Biochemist: The target is the 16S rRNA (guanine(966)-N(2))-methyltransferase RsmD from unclassified Pelagibacteraceae, and the binder is a 77-residue miniprotein.

Target: MRVISGTLKGRVIPILKTHDYRPTLSRIREDVFNLIQHNNELNVNLAESTFGDLFCGTGSMGIEALSRGAQKVIFNDLSIQNLNTLKIFLKNIPNDNYEIHQTDIFKHSESLIENCNIIYVDPPYNYDFNLFKINILPKLSKKCLVIYESNQNISNENLVFSKNYKNKKILFFRNN

Starting binder: MLELLLKIAKELLEYAKKNGASKETIQEIEALIQIVEHTMEFLDELDDEDDEDKFQTEAVEKMVKDTIIEVMERLSQ

Backbone model:
Amino acid sequence: MRVISGTLKGRVIPILKTHDYRPTLSRIREDVFNLIQHNNELNVNLAESTFGDLFCGTGSMGIEALSRGAQKVIFNDLSIQNLNTLKIFLKNIPNDNYEIHQTDIFKHSESLIENCNIIYVDPPYNYDFNLFKINILPKLSKKCLVIYESNQNISNENLVFSKNYKNKKILFFRNN
Amino acid sequence: MLELLLKIAKELLEYAKKNGASKETIQEIEALIQIVEHTMEFLDELDDEDDEDKFQTEAVEKMVKDTIIEVMERLSQ
């Protein structure tokens, strides 16, 4: 898959799984960053933000954030294979405004996420949103923009808006 | 070219282990093997490869090839 915009535009991110090929995933990435950069309801400045890609996989979301000028990106994944592949891509770019972590974000996350201004959350299949609310939301800074990927209907009082795709929703909400 | 890169990366992994390469270098080679294997798996699922698929495959091949060369130079010093 290719970086869509910014300083890394057109660079190829290695595919770790065949589902990463899908055009829908590139559309979601483009839509998410267009909203971050241009939607006044979200009220965030990417260039002044620490962006957390907390279940980063290939790192495509965090790499796009770097390319578009995020102040800093936190890459996190439990899979050492994912992180080692990500390191191969990242060593070939001139931008070093990132950190790479292997942390169980549901257990040991406060120091990692407390300074994030924006987080992207694509948790493992069937993770309960209530676990996210209990274990992660209290540790986030106030006004942190949360972008949550789900294949289920989720209701939350802090929801700003959502976007629907074929088999998933992308929820945008702001921490209190 | 992916099959050749996979063979070379696997041989490089065995050489690195025999010569006491750092854990970081061994993990780097293991990641190259995974990138090549996943790219081959992706191509096996395509009916027809379009120009974008070819471009992305060639970019991955170049990235893997360049990294193999860098690791070989590191291990020869």

How do they fit together?

Structural biologist: Every structure and outcome here is computed, with effects judged by comparing modelled interfaces, so nothing is measured. The binder uses its second and third helices. Its A31, L32, I35 and M63 gather around target I88, while F55, Q56 and A59 cover target V12. Binder H38 and F42 meet the target loop running from P14 to Y21. Binder E28 and E70 form salt bridges with target K91, and E52 with target R2.

Biochemist: That is our template, the best design so far. Binder E41 grazes target T18, and F42 rests against I15, T18 and Y21. Is the variant with E41L and F42V predicted to bind better?

Structural biologist: No, worse. L41 makes no lasting contact, and V42 only brushes target I15 and K17. Valine is probably too short to replace the ring, though the two replacements are confounded here.

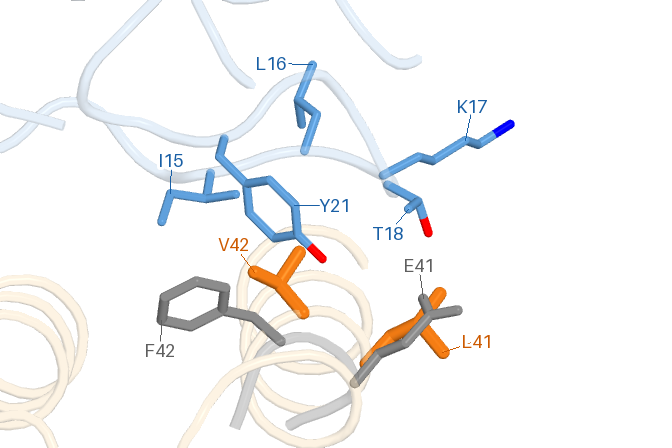
F42V and E41L near target I15, K17, T18 and Y21, with old side chains gray, new ones orange and target residues blue. The close-ups each come from a single predicted structure, whose polar contacts are dashed; the text goes by what most predictions agree on, which may be fewer bonds.

Biochemist: Binder H38 lies against target L16 and hydrogen-bonds to its backbone. What's the predicted outcome of H38G?

Structural biologist: A large reduction, with no reliable placement of the binder. Glycine gives up those side-chain contacts and tends to loosen a helix, which this template apparently cannot absorb.

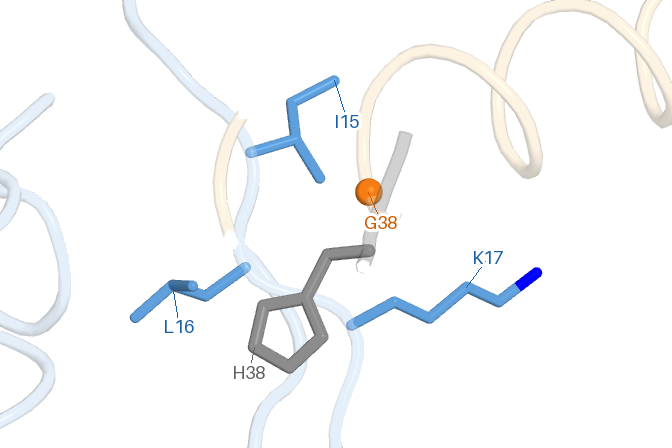
H38G beside target I15, L16 and K17.

Biochemist: Binder L32 touches target I88, and E70 pairs with K91. Imagine L32P with E70Q. How would the modelled affinity compare?

Structural biologist: Far lower, and the docking becomes uncertain. Proline disrupts helices and glutamine lacks the charge for a salt bridge, so either could be responsible.

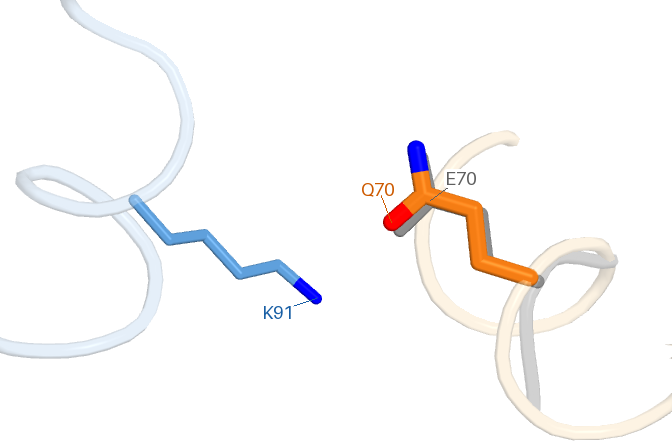
E70Q near target K91, with the variant laid onto the earlier design's pose.

Biochemist: Take F42V alone, replacing the ring that meets target I15, T18 and Y21. Say whether it raises predicted binding.

Structural biologist: It lowers it. V42 merely skims target K17. This replacement is harmful even without E41L, probably because a short, branched side chain cannot reach Y21.

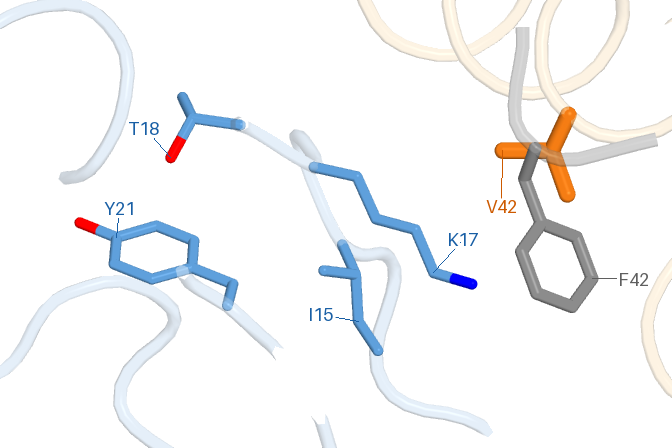
F42V with target I15, K17, T18 and Y21.

Biochemist: Binder V60, in the third helix, just reaches target V12. Does predicted binding survive V60I intact?

Structural biologist: Yes, and it improves. I60 settles against both V12 and P14 of the target. The extra carbon likely fills a gap over this nonpolar patch. This becomes the template.

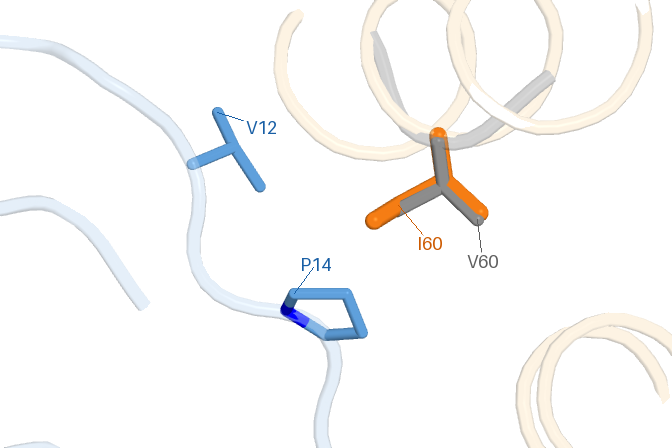
V60I with target V12 and P14.

Biochemist: In that template, binder F42 touches target Y21, E45 hydrogen-bonds to T18, and S76 has no stable contact. Is a variant with F42Y, E45D and S76A predicted to be the better binder?

Structural biologist: Yes, and all three carry forward. Y42 stays on Y21, the shorter D45 lets go of T18, and A76 remains off the target. Binder T67 also comes to rest on target K91. No one replacement can take the credit, but tyrosine is evidently accommodated and the bond to T18 seems dispensable.

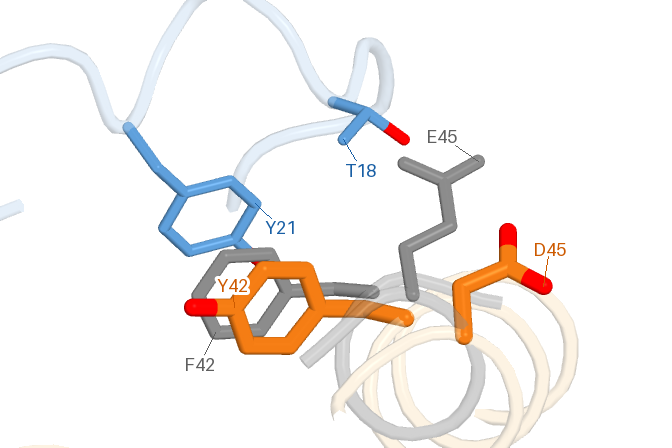
F42Y and E45D near target T18 and Y21.

Biochemist: Binder A31 sits against target N84 and I88, and H38 now against I15 and L16. What do the predictions give for A31T with H38K?

Structural biologist: A large reduction. T31 adds target T85 to its neighbours, but K38 hardly engages the loop. Binder Y42 loses Y21, and T67 loses K91. Threonine may crowd a tight spot, or lysine may be unwelcome near target K17; the pair cannot tell us which.

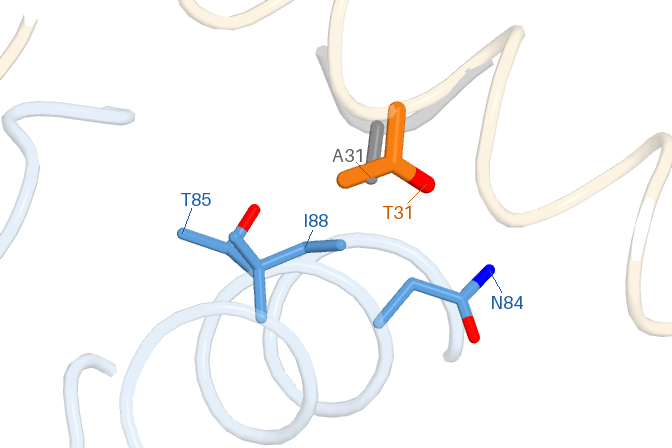
A31T with target N84, T85 and I88.

Biochemist: Binder Q56 hydrogen-bonds to the backbone of target M1 and touches V12. With only Q56R changed, how would the expected affinity compare?

Structural biologist: Roughly unchanged. R56 keeps V12 and reaches target Y21, but gives up the bond to M1. The gain and loss may cancel. The template keeps glutamine.

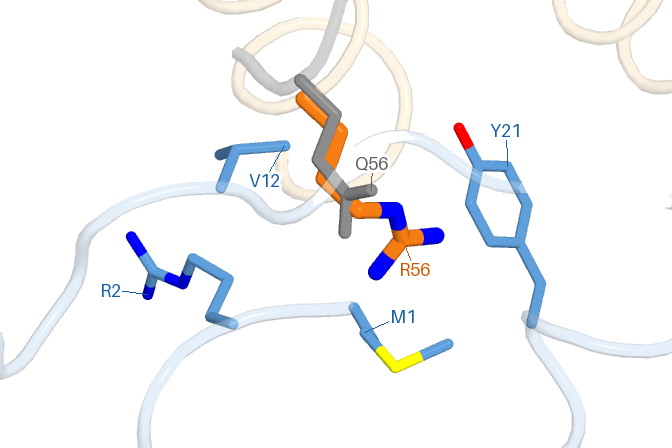
Q56R among target M1, R2, V12 and Y21.

Biochemist: Binder T39, in the second helix, has no persistent target contact. Does T39R raise predicted binding?

Structural biologist: It does, so it joins the template. R39 has no persistent contact either. Binder H38 picks up target T18, while I60 loses P14 and T67 loses K91, which hardly explains the gain. Arginine suits a helix better than threonine, so the effect may be indirect.

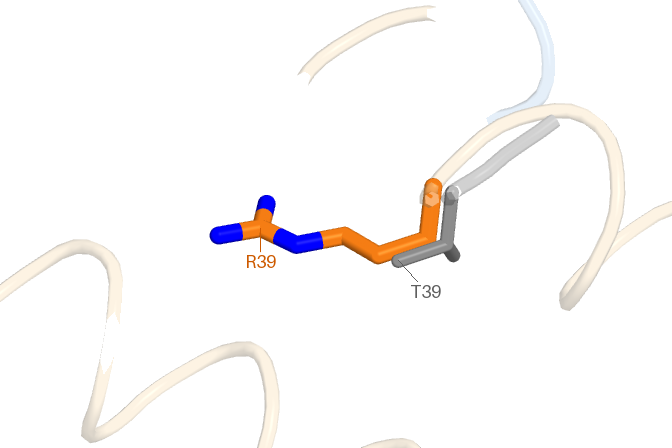
T39R, with no target residue close enough to be drawn.

Biochemist: Binder E28 and E70 both pair with target K91, and E28 also touches I88. Does modelled binding survive E28K with E70S?

Structural biologist: No, it weakens sharply, and no convincing complex emerges. Together they strip K91 of its acidic partners and put a positive charge beside it, a plausible cause.

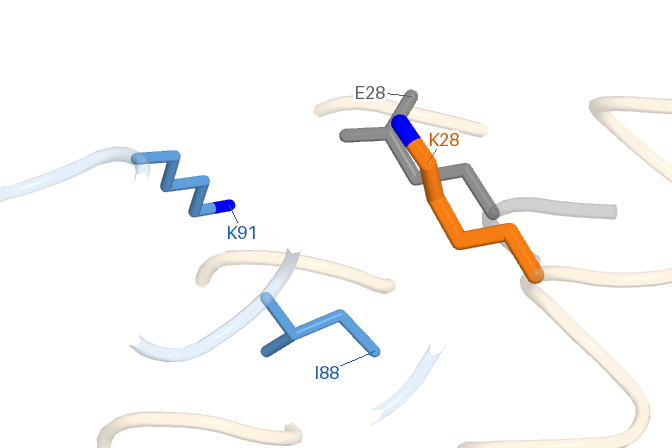
E28K near target I88 and K91.

Biochemist: Binder E52 forms a salt bridge with target R2, and F55 lies over R2 and V12. Is the E52R and F55Y variant predicted to be better?

Structural biologist: No, far worse. Y55 keeps the same partners, but R52 leaves the target. Binder Q56 loses its bond to M1, and H38 loses K17 and T18, although M63 gains target F89. I suspect the charge reversal beside R2, but the tyrosine is not tested separately.

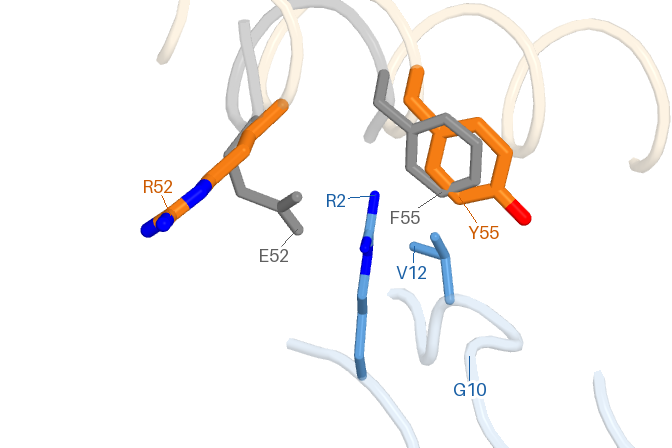
F55Y and E52R near target R2, G10 and V12.

Biochemist: Binder Q34 touches target Q81, Y42 touches Y21, and A59 touches V12. What's the computed outcome of Q34L, Y42L and A59I?

Structural biologist: A large reduction, with no dependable binding position. Leucine removes the ring at 42, and isoleucine may be too bulky where alanine already reaches V12. The share due to Q34L is unknown.

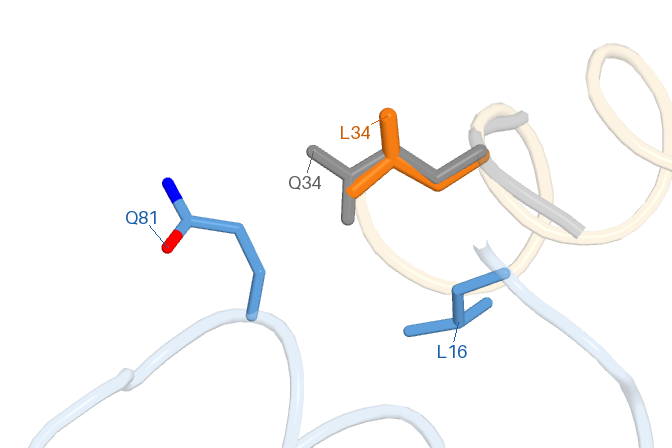
Q34L near target L16 and Q81.

Biochemist: Imagine F55W alone, enlarging the binder ring that covers target R2 and V12. How would the predicted affinity compare?

Structural biologist: Lower. W55 comes off V12 and only grazes R2. The larger ring probably cannot settle where phenylalanine fits.

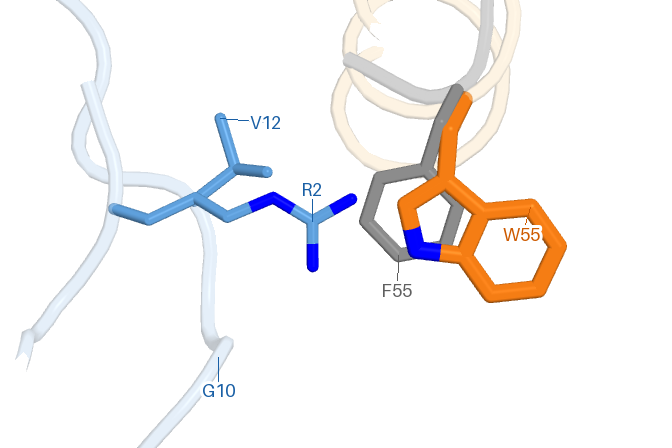
F55W with target R2, G10 and V12.

Biochemist: Binder I35 contacts target P14, T85 and I88, M63 contacts P14 and I88, and E70 pairs with K91. Say whether I35F, M63I and E70S together raise predicted binding.

Structural biologist: They lower it greatly, leaving the binder's placement in doubt. A bulky ring and a branched side chain could upset the central packing, and serine removes a salt bridge. Those effects cannot be separated.

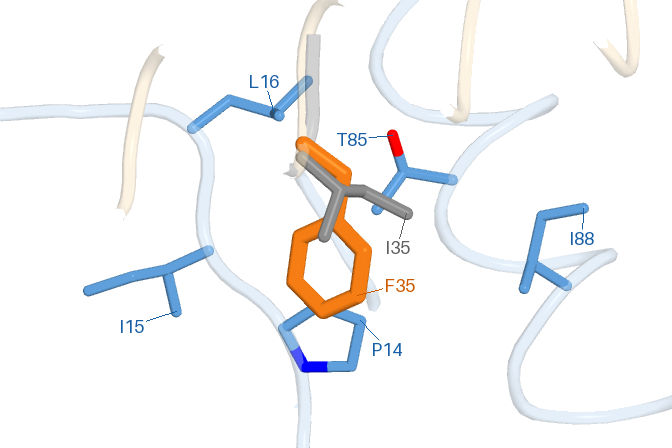
I35F near target P14, T85 and I88, with the variant laid onto the earlier design's pose.

Biochemist: Binder Q34 touches target Q81. H38 now lies along I15 through T18 and hydrogen-bonds to the L16 backbone. Does predicted binding survive Q34A with H38G?

Structural biologist: Yes, and it improves, so both are kept. A34 meets target L16 as well as Q81, while G38 only brushes the loop. Binder T67 gains a hydrogen bond to target K91, and binder R74 no longer brings its positive charge near that lysine. Two small residues a turn apart may let the helix sit closer. H38G alone was very damaging in the starting design, so the difference could come from Q34A, the intervening replacements, or both.

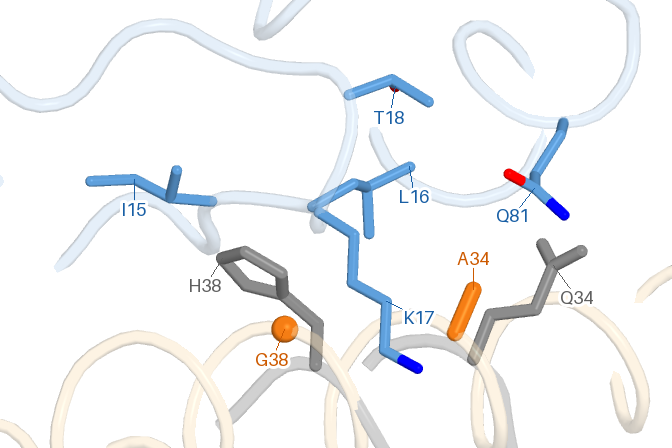
H38G and Q34A near target I15, L16, K17, T18 and Q81.

Biochemist: Which design is best overall?

Structural biologist: That one, carrying Q34A, H38G, T39R, F42Y, E45D, V60I and S76A. It is predicted to bind far better than the start, with a confidently modelled interface. In it, binder I60 again touches target P14, E41 rests on K17, and D45 hydrogen-bonds to Y21.

Final binder: MLELLLKIAKELLEYAKKNGASKETIQEIEALIAIVEGRMEYLDDLDDEDDEDKFQTEAIEKMVKDTIIEVMERLAQ

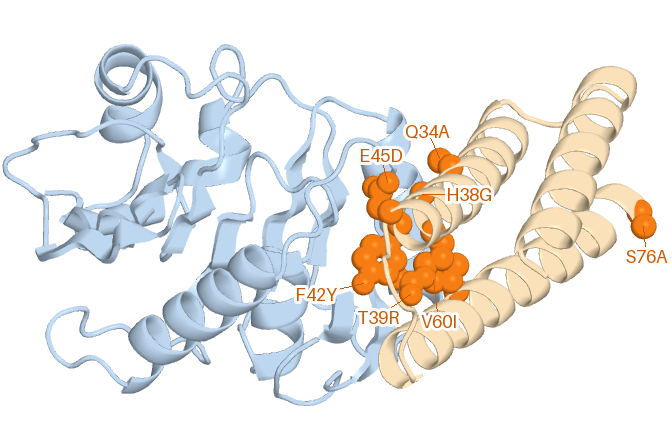
The final complex, with the target pale blue, the binder pale orange and side chains that differ from the start as orange spheres.

Biochemist: So what does this target want from a binder?

Structural biologist: The predictions favor closely fitted nonpolar packing flanked by acids. Binder L32, I35 and M63 cover target I88, while F55, A59 and I60 cover V12, with isoleucine preferred to valine at 60. An aromatic ring at binder 42 suits target Y21. Glutamates at 28 and 70 face target K91, and another at 52 faces R2. Arginine at 39 helps without a direct contact, and glycine at 38 is favored only in the later template, alongside alanine at 34.

They argue against valine at binder 42 and tryptophan at 55. Removing or reversing those glutamates, enlarging 31, 35 or 59, and putting proline in the second helix also look risky, though that evidence comes only from combined replacements.